# Editing a minibinder against a Flavobacteriaceae DUF6973 protein

The target was a DUF6973 domain-containing protein from Flavobacteriaceae, possibly a single domain of it: MKVWTRIKSLSVRQFFKLSLLFLRHPLLLVPSIKATKQTFALCNTYYPGGHGKSNKGNAFRHAVWNALLCTYSLKRTKSKQKSVFWAQKVTDLYEKVTNNNELDELMDLQNNAVGRLYFFNYADKKESELINFIFEKSKVAEKIANAKDIKLYPANMVYIVS

The starting design was an 87-residue minibinder: SEEERMKKIIAFLRGLLAISQYLYEQAKKTGNKKIKRALYTLAAVIDMSILFIIMREYDNMSPEMQEIIDSLENVDDFEAFLDEELA

The two are predicted to dock like this:
Amino acid sequence: MKVWTRIKSLSVRQFFKLSLLFLRHPLLLVPSIKATKQTFALCNTYYPGGHGKSNKGNAFRHAVWNALLCTYSLKRTKSKQKSVFWAQKVTDLYEKVTNNNELDELMDLQNNAVGRLYFFNYADKKESELINFIFEKSKVAEKIANAKDIKLYPANMVYIVS
Amino acid sequence: SEEERMKKIIAFLRGLLAISQYLYEQAKKTGNKKIKRALYTLAAVIDMSILFIIMREYDNMSPEMQEIIDSLENVDDFEAFLDEELA
């Protein structure tokens, strides 16, 4: 089995962009890996078996991921604003490589942005307090049917499927 | 089929993991600090690529598989999971 066949199943351009992003910021790589792993663990705790495609658990996953990317990178960036920019860069790249549906992408971008907003407003709180806040907000996430609906809820998590 | 697609993806992840593990082991062995850092960095980029692929495919996994992914604590648990799925 040839390596080239495996590489073709992942866009070469997308893999290159991912590599460039982290190679330009090598000190942020370990914090980003840690944030991503912790996000899966927290989803298992808060939404066991329930954070699949486009539901409230998925919204929670995206918001928590961004909040933790910010939190764990902060030691290196030493700036809440730089941490927010970092989390946005990482997750914007992720959404570009994973979504083939405009509404799903807009939903994910909104939940990502909301997670960064919650981090920014709650950066002085313990991580557990921030995660619990995001969980409570995910329970009141707003259901959307189209792109225009997202503009109604600039500070709320959104979902498509119950 | 979706089962065949997922099995190909898991095989690809197993290959990436093996490369990452090899790079970590070579990094531990070298005495050259520049080479050591380059190998660690490349291995970590591969690790992040693995995580991106897992996150992309997560929605297509069974609830049982999702629960297993959510509970993995270390690379040895992940390696065992991949080997089990390919068996």

The site was mostly helical and hydrophobic, running from target Phe22, Leu29 and Ile33 to Phe40, Trp65 and Tyr94, with His51 and Arg61 offering polar contacts. The binder's second helix lay along it, supported by the following loop and the first and third helices. All structures were computed rather than measured, and every outcome reflects how a prediction model rated the interface.

## 1. Phe52Lys

Binder Phe52, in the second helix, rested against target Leu18, Trp65, Val90 and Tyr94. With lysine there, predicted binding was greatly reduced, and the starting sequence remained the working design. The mutant could not be placed reliably on the target, probably because burying a charge among these nonpolar groups is costly.

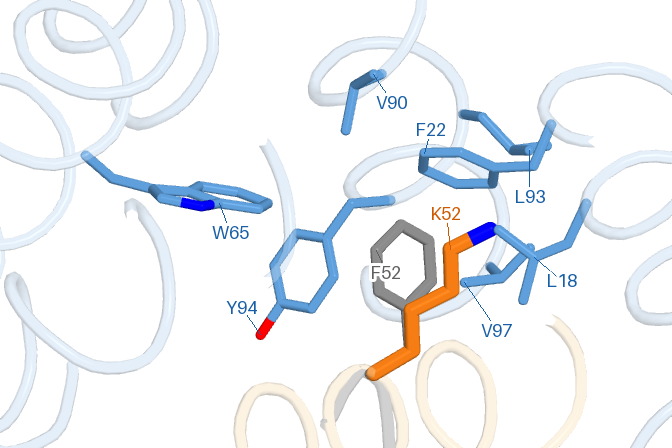
Phe52Lys overlaid on the earlier pose near target Leu18, Trp65, Val90 and Tyr94, with the old side chain gray, the new one orange and target residues blue. Here and below, any dashes link polar atoms that lie close in one sampled model; the text follows the consensus of the predictions, so the two can differ.

## 2. Phe52Leu

The same phenylalanine, beside target Trp65 and Tyr94, became leucine. This mutant scored far above the working design and replaced it. Leu52 kept those aromatic partners but left target Leu18 and Val90, while binder Met48 gained target Ser32 and binder Ile53 gained target Phe15. A smaller side chain that was still hydrophobic may have let the helix settle better.

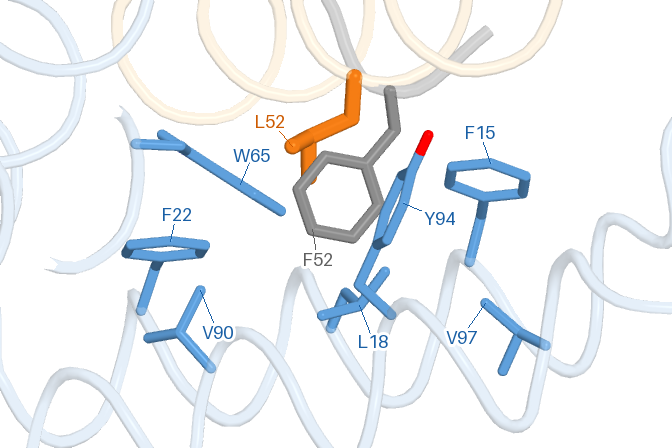
Phe52Leu among target Leu18, Trp65, Val90 and Tyr94.

## 3. Met48Phe

Binder Met48, a turn earlier, lay among target Phe22, Leu29, Ser32 and Ile33. Phenylalanine was strongly disfavored by the calculation and was dropped. The ring kept these partners and added target Thr36, but binder Leu51 lost target Ile33. Rigid bulk may have disturbed packing that flexible methionine allowed.

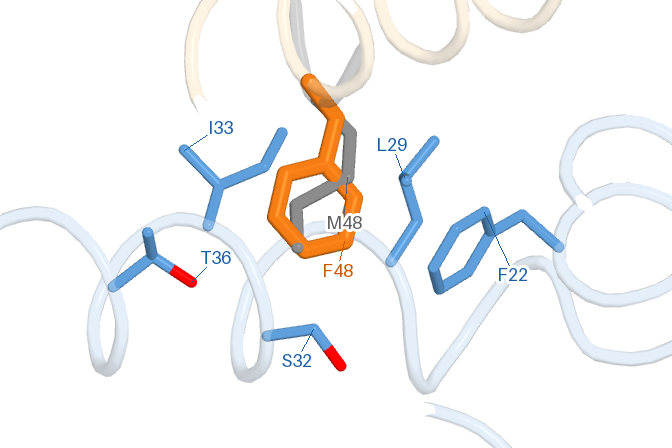
Met48Phe with target Phe22, Leu29, Ser32, Ile33 and Thr36.

## 4. Phe12Met

In the binder's first helix, Phe12 touched target Arg6, Ile7 and Leu10. Methionine left predicted binding essentially unchanged and was not kept. It held target Ile7 and Leu10, and binder Leu72 picked up target Lys37, so the ring seemed dispensable.

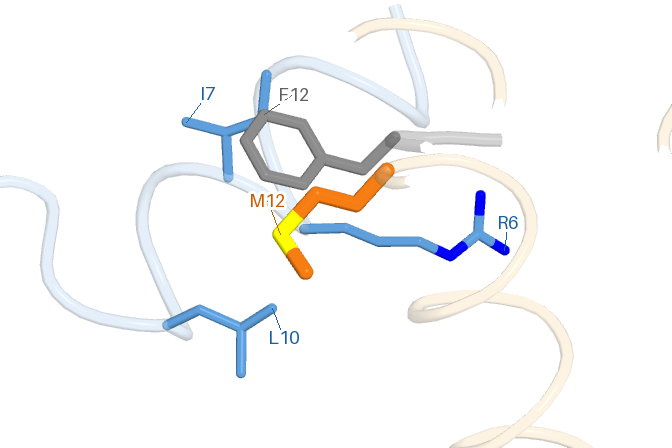
Phe12Met beside target Arg6, Ile7 and Leu10.

## 5. Ala44Ile

Binder Ala44, in the second helix, sat against target Leu29. The isoleucine mutant was predicted to bind much more weakly and was discarded. Ile44 reached target Ile33 as well, while binder Leu51 lost that residue, as it had with Met48Phe. The branched side chain probably crowded a close approach between helices.

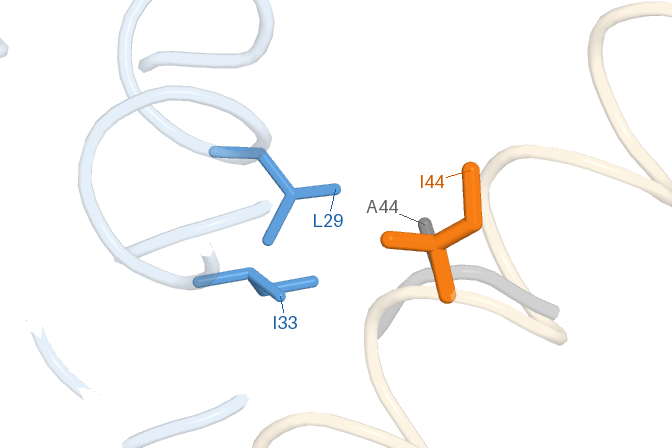
Ala44Ile facing target Leu29 and Ile33.

## 6. Arg5Lys, Ser49Gln and Phe78Leu

Binder Ser49, in the second helix, only grazed target Ser19. Arg5 and Phe78, in the binder's first and fourth helices, had no consistent target partners. Predicted binding was improved, and all three edits entered the working design.

Gln49 leaned on target Phe15 and hydrogen-bonded to its backbone and to target Ser19, while Lys5 and Leu78 made no lasting contact. Glutamine's longer reach was a plausible cause, although no mutant tested it alone.

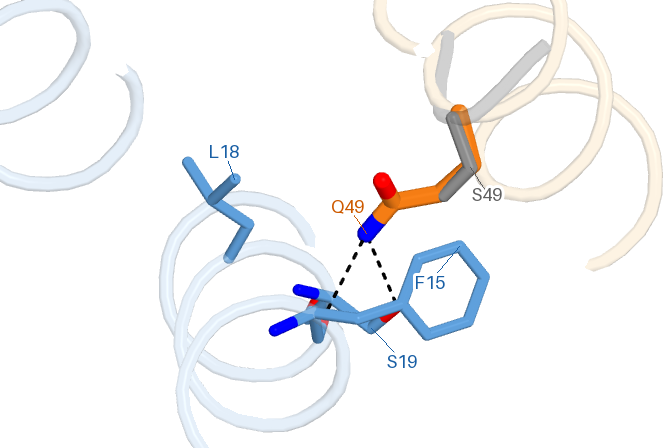
Ser49Gln near target Phe15, Leu18 and Ser19.

## 7. Ala44Phe, Ile53Pro and Tyr58His

Binder Ala44 touched target Leu29, binder Ile53 touched target Phe15, and Tyr58, in the binder's loop, met target Phe40, His51 and Arg61. Together the edits were expected to hurt severely, and none was kept. No dependable bound arrangement emerged. Proline could have disrupted the second helix, phenylalanine could have crowded position 44, and histidine could have weakened the loop contacts, but their effects could not be separated.

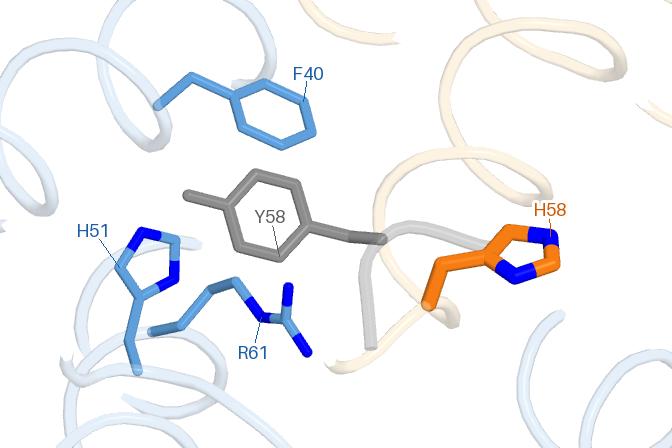
Tyr58His overlaid on the earlier pose beside target Phe40, His51 and Arg61.

## 8. Leu16Ile

Leu16, in the binder's first helix, had no persistent contact with the target. The isoleucine mutant was predicted to bind much more tightly and became the working design.

Ile16 had no regular target partner either. Binder Thr41, Val45 and Leu51 gained target Leu23, Phe22 and Phe40, respectively. Meanwhile binder Tyr58 lost its hydrogen bond to target His51, binder Asp59 its salt bridge to target Arg61, and binder Asp70 its contact with target Asn44. Repacking within the binder may have shifted the second helix, though the contacts gave no direct explanation.

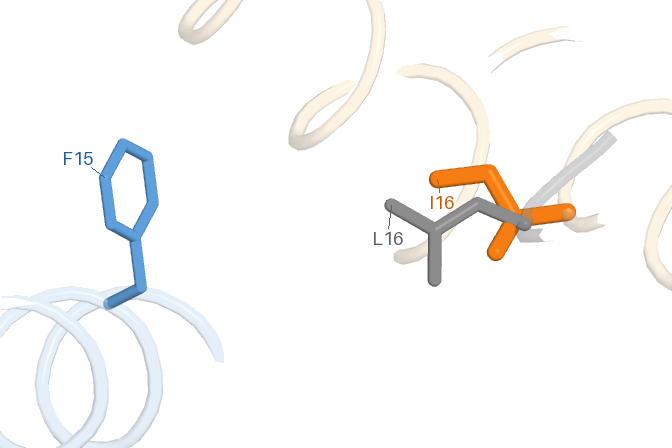
Leu16Ile shown with target Phe15.

## 9. Glu79Gln

Binder Glu79, in the fourth helix, touched target Val30 and formed a salt bridge with target Lys34. The mutant scored about level with the working design and was set aside. Gln79 kept both partners, with a hydrogen bond replacing the salt bridge, and binder Gln49 stopped packing against target Phe15. The charge appeared unnecessary.

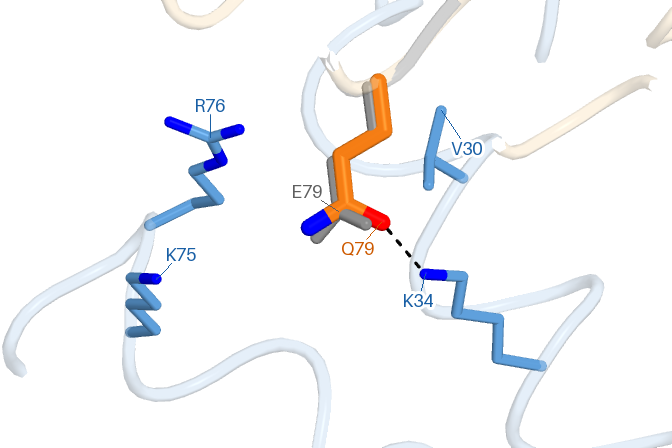
Glu79Gln near target Val30 and Lys34.

## 10. Thr41Ile, Met55Phe and Ile69Leu

In the binder's second helix, Thr41 touched target Leu23, and Met55 nestled among target Phe40, Arg61, Trp65 and Tyr94. Binder Ile69, in the third helix, met target Lys37 and Phe40. The calculation had no clear preference, so the working design stayed.

Ile41 switched to target Pro26, Phe55 added target His62, and Leu69 kept only target Phe40. Binder Val45 traded target Phe22 for Leu29, and binder Gln66 lost a hydrogen bond to target Asn44. Gains and losses may have cancelled.

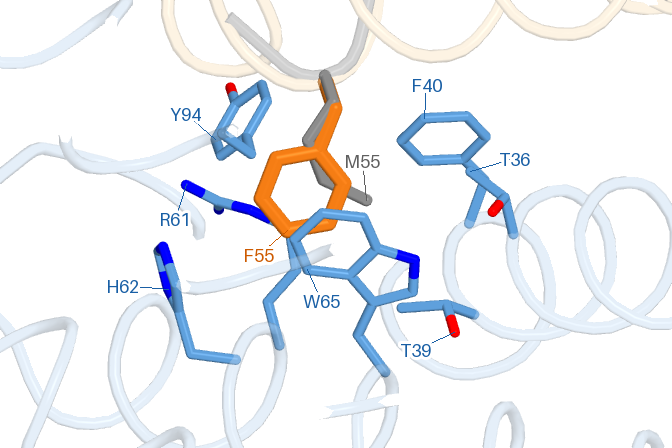
Met55Phe among target Phe40, Arg61, His62, Trp65 and Tyr94.

## 11. Val45Thr

Binder Val45, in the second helix, contacted target Ser19, Phe22 and Leu23. Predicted binding was about the same with threonine, which was not adopted. Thr45 lost target Phe22, while binder Thr41 gained target Pro26. Threonine's valine-like shape probably made its hydroxyl tolerable.

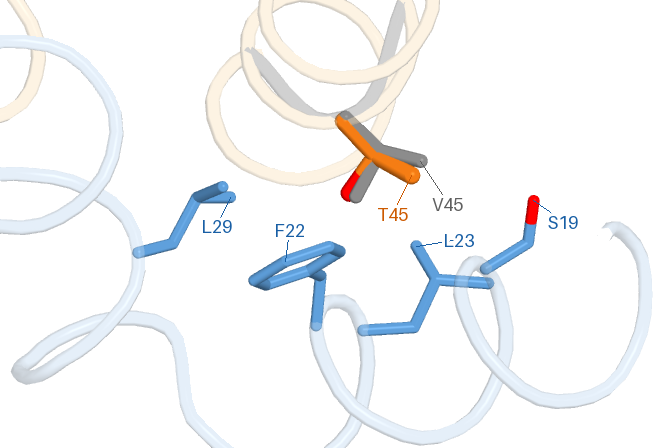
Val45Thr beside target Ser19, Phe22 and Leu23.

## 12. Arg56Lys

Binder Arg56, late in the second helix, touched target Thr98 and made a backbone hydrogen bond to target Tyr94. Lysine was expected neither to help nor to hurt, and arginine stayed. Both interactions survived, presumably because neither needed arginine's guanidinium group.

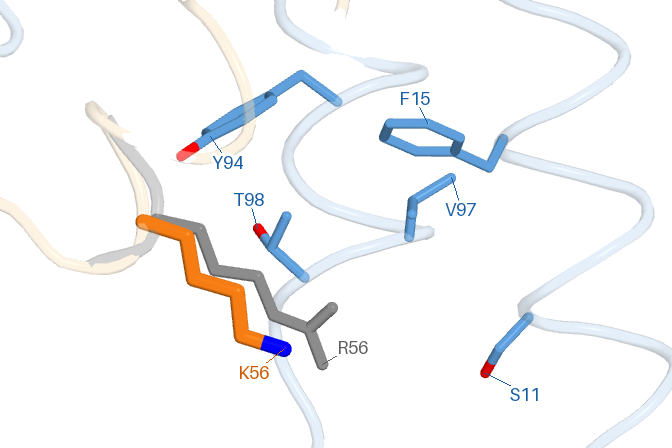
Arg56Lys near target Tyr94 and Thr98.

## 13. Ile53Leu

Binder Ile53, in the second helix, lay against target Phe15. Its isomer leucine scored similarly and was not carried forward. Leu53 held the same contact, although binder Met55 lost target Arg61. Either branching pattern seemed able to cover the ring.

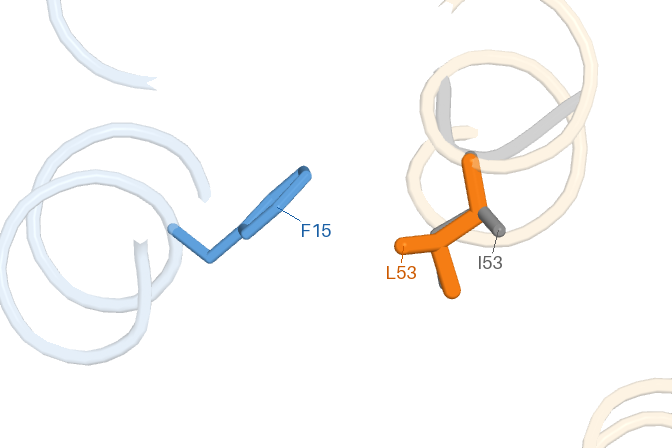
Ile53Leu next to target Phe15.

## 14. Val45Thr, Tyr58Pro and Glu73Asp

Binder Val45 met target Ser19, Phe22 and Leu23. Binder Tyr58 now touched target Phe40, Cys43, His51 and Arg61 and hydrogen-bonded to target Asn44, while Glu73, in the binder's fourth helix, brushed target Lys37. Predicted binding was effectively unchanged, and the edits were left out.

Thr45 and Asp73 preserved the old contacts, but Pro58 disengaged, and binder Asp59 lost target Gly52. Binder Thr41, Leu42 and Leu52 gained target Pro26, Leu23 and Phe22, respectively. Either this packing compensated, or the tyrosine mattered less than its contacts suggested.

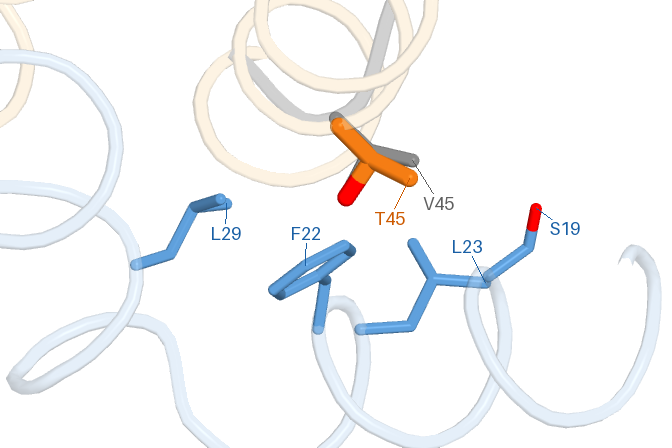
Val45Thr with target Ser19, Phe22, Leu23 and Leu29.

## 15. Ile69Val

Binder Ile69, in the third helix, rested on target Lys37 and Phe40. The valine mutant was predicted to bind about as tightly, and isoleucine was retained. Val69 reached both partners, suggesting that the extra carbon contributed little.

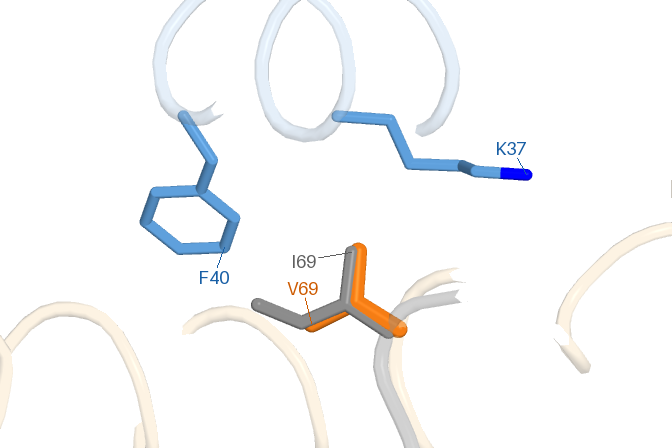
Ile69Val beside target Lys37 and Phe40.

## 16. Ala44Ile, Met48Leu and Gln66Thr

Binder Ala44 and Met48 shared target Leu29, with the methionine also touching target Phe22, Ser32 and Ile33. Gln66, in the binder's third helix, hydrogen-bonded to target Asn44. The mutant scored below the working design and was rejected.

Ile44 spread onto target Val30 and Ile33, Leu48 lost target Leu29, and Thr66 lost the hydrogen bond. Binder Thr41 left target Leu23, while binder Leu52 gained target Phe22. Crowding at position 44 would agree with mutant 5, but the other edits could also have contributed.

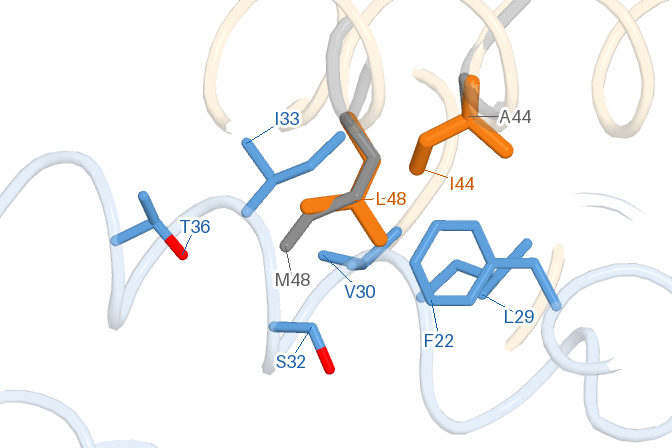
Met48Leu and Ala44Ile among target Phe22, Leu29, Val30 and Ile33.

## The final design and what the predictions favored

The best design was mutant 8, which carried Arg5Lys, Leu16Ile, Ser49Gln, Phe52Leu and Phe78Leu. It scored far above the start, and its interface was modelled with confidence.

Final sequence: SEEEKMKKIIAFLRGILAISQYLYEQAKKTGNKKIKRALYTLAAVIDMQILLIIMREYDNMSPEMQEIIDSLENVDDLEAFLDEELA

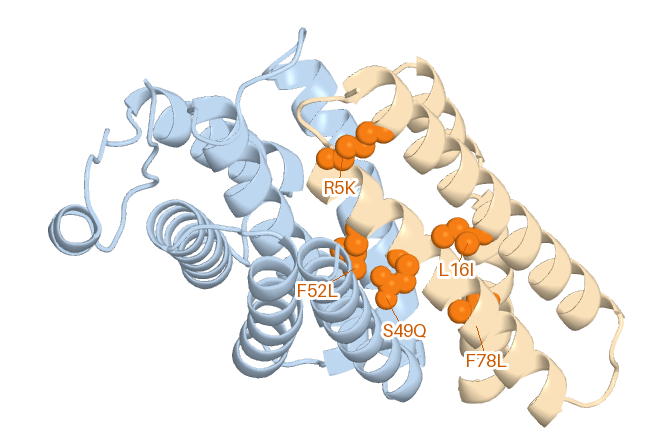
The final complex, with the target pale blue, the binder pale orange and side chains that differ from the start as orange spheres.

The predictions favored a closely fitting hydrophobic face on the binder's second helix. This meant small Ala44 against target Leu29, flexible Met48 between target Phe22 and Ile33, and leucine at 52 against target Trp65 and Tyr94. Binder Leu51 and Met55 extended that face onto target Phe40, and either isoleucine or leucine at 53 covered target Phe15. Isoleucine at binder position 16 was strongly favored, apparently indirectly. Binder Gln49 supplied hydrogen bonds to target Phe15 and Ser19, though it was favored only as part of a group.

The binder's fourth helix added nonpolar contacts with target Leu27 and Val30 and salt bridges to target Lys34 and Arg76, most of them untested. Conservative edits at binder positions 12, 45, 56, 69 and 79 made little predicted difference. The calculation argued against lysine at 52, an aromatic ring at 48 and added bulk at 44, and proline within the second helix remained suspect. On this face, the predictions favored side chains that fit the available space over larger ones that touched more of the target.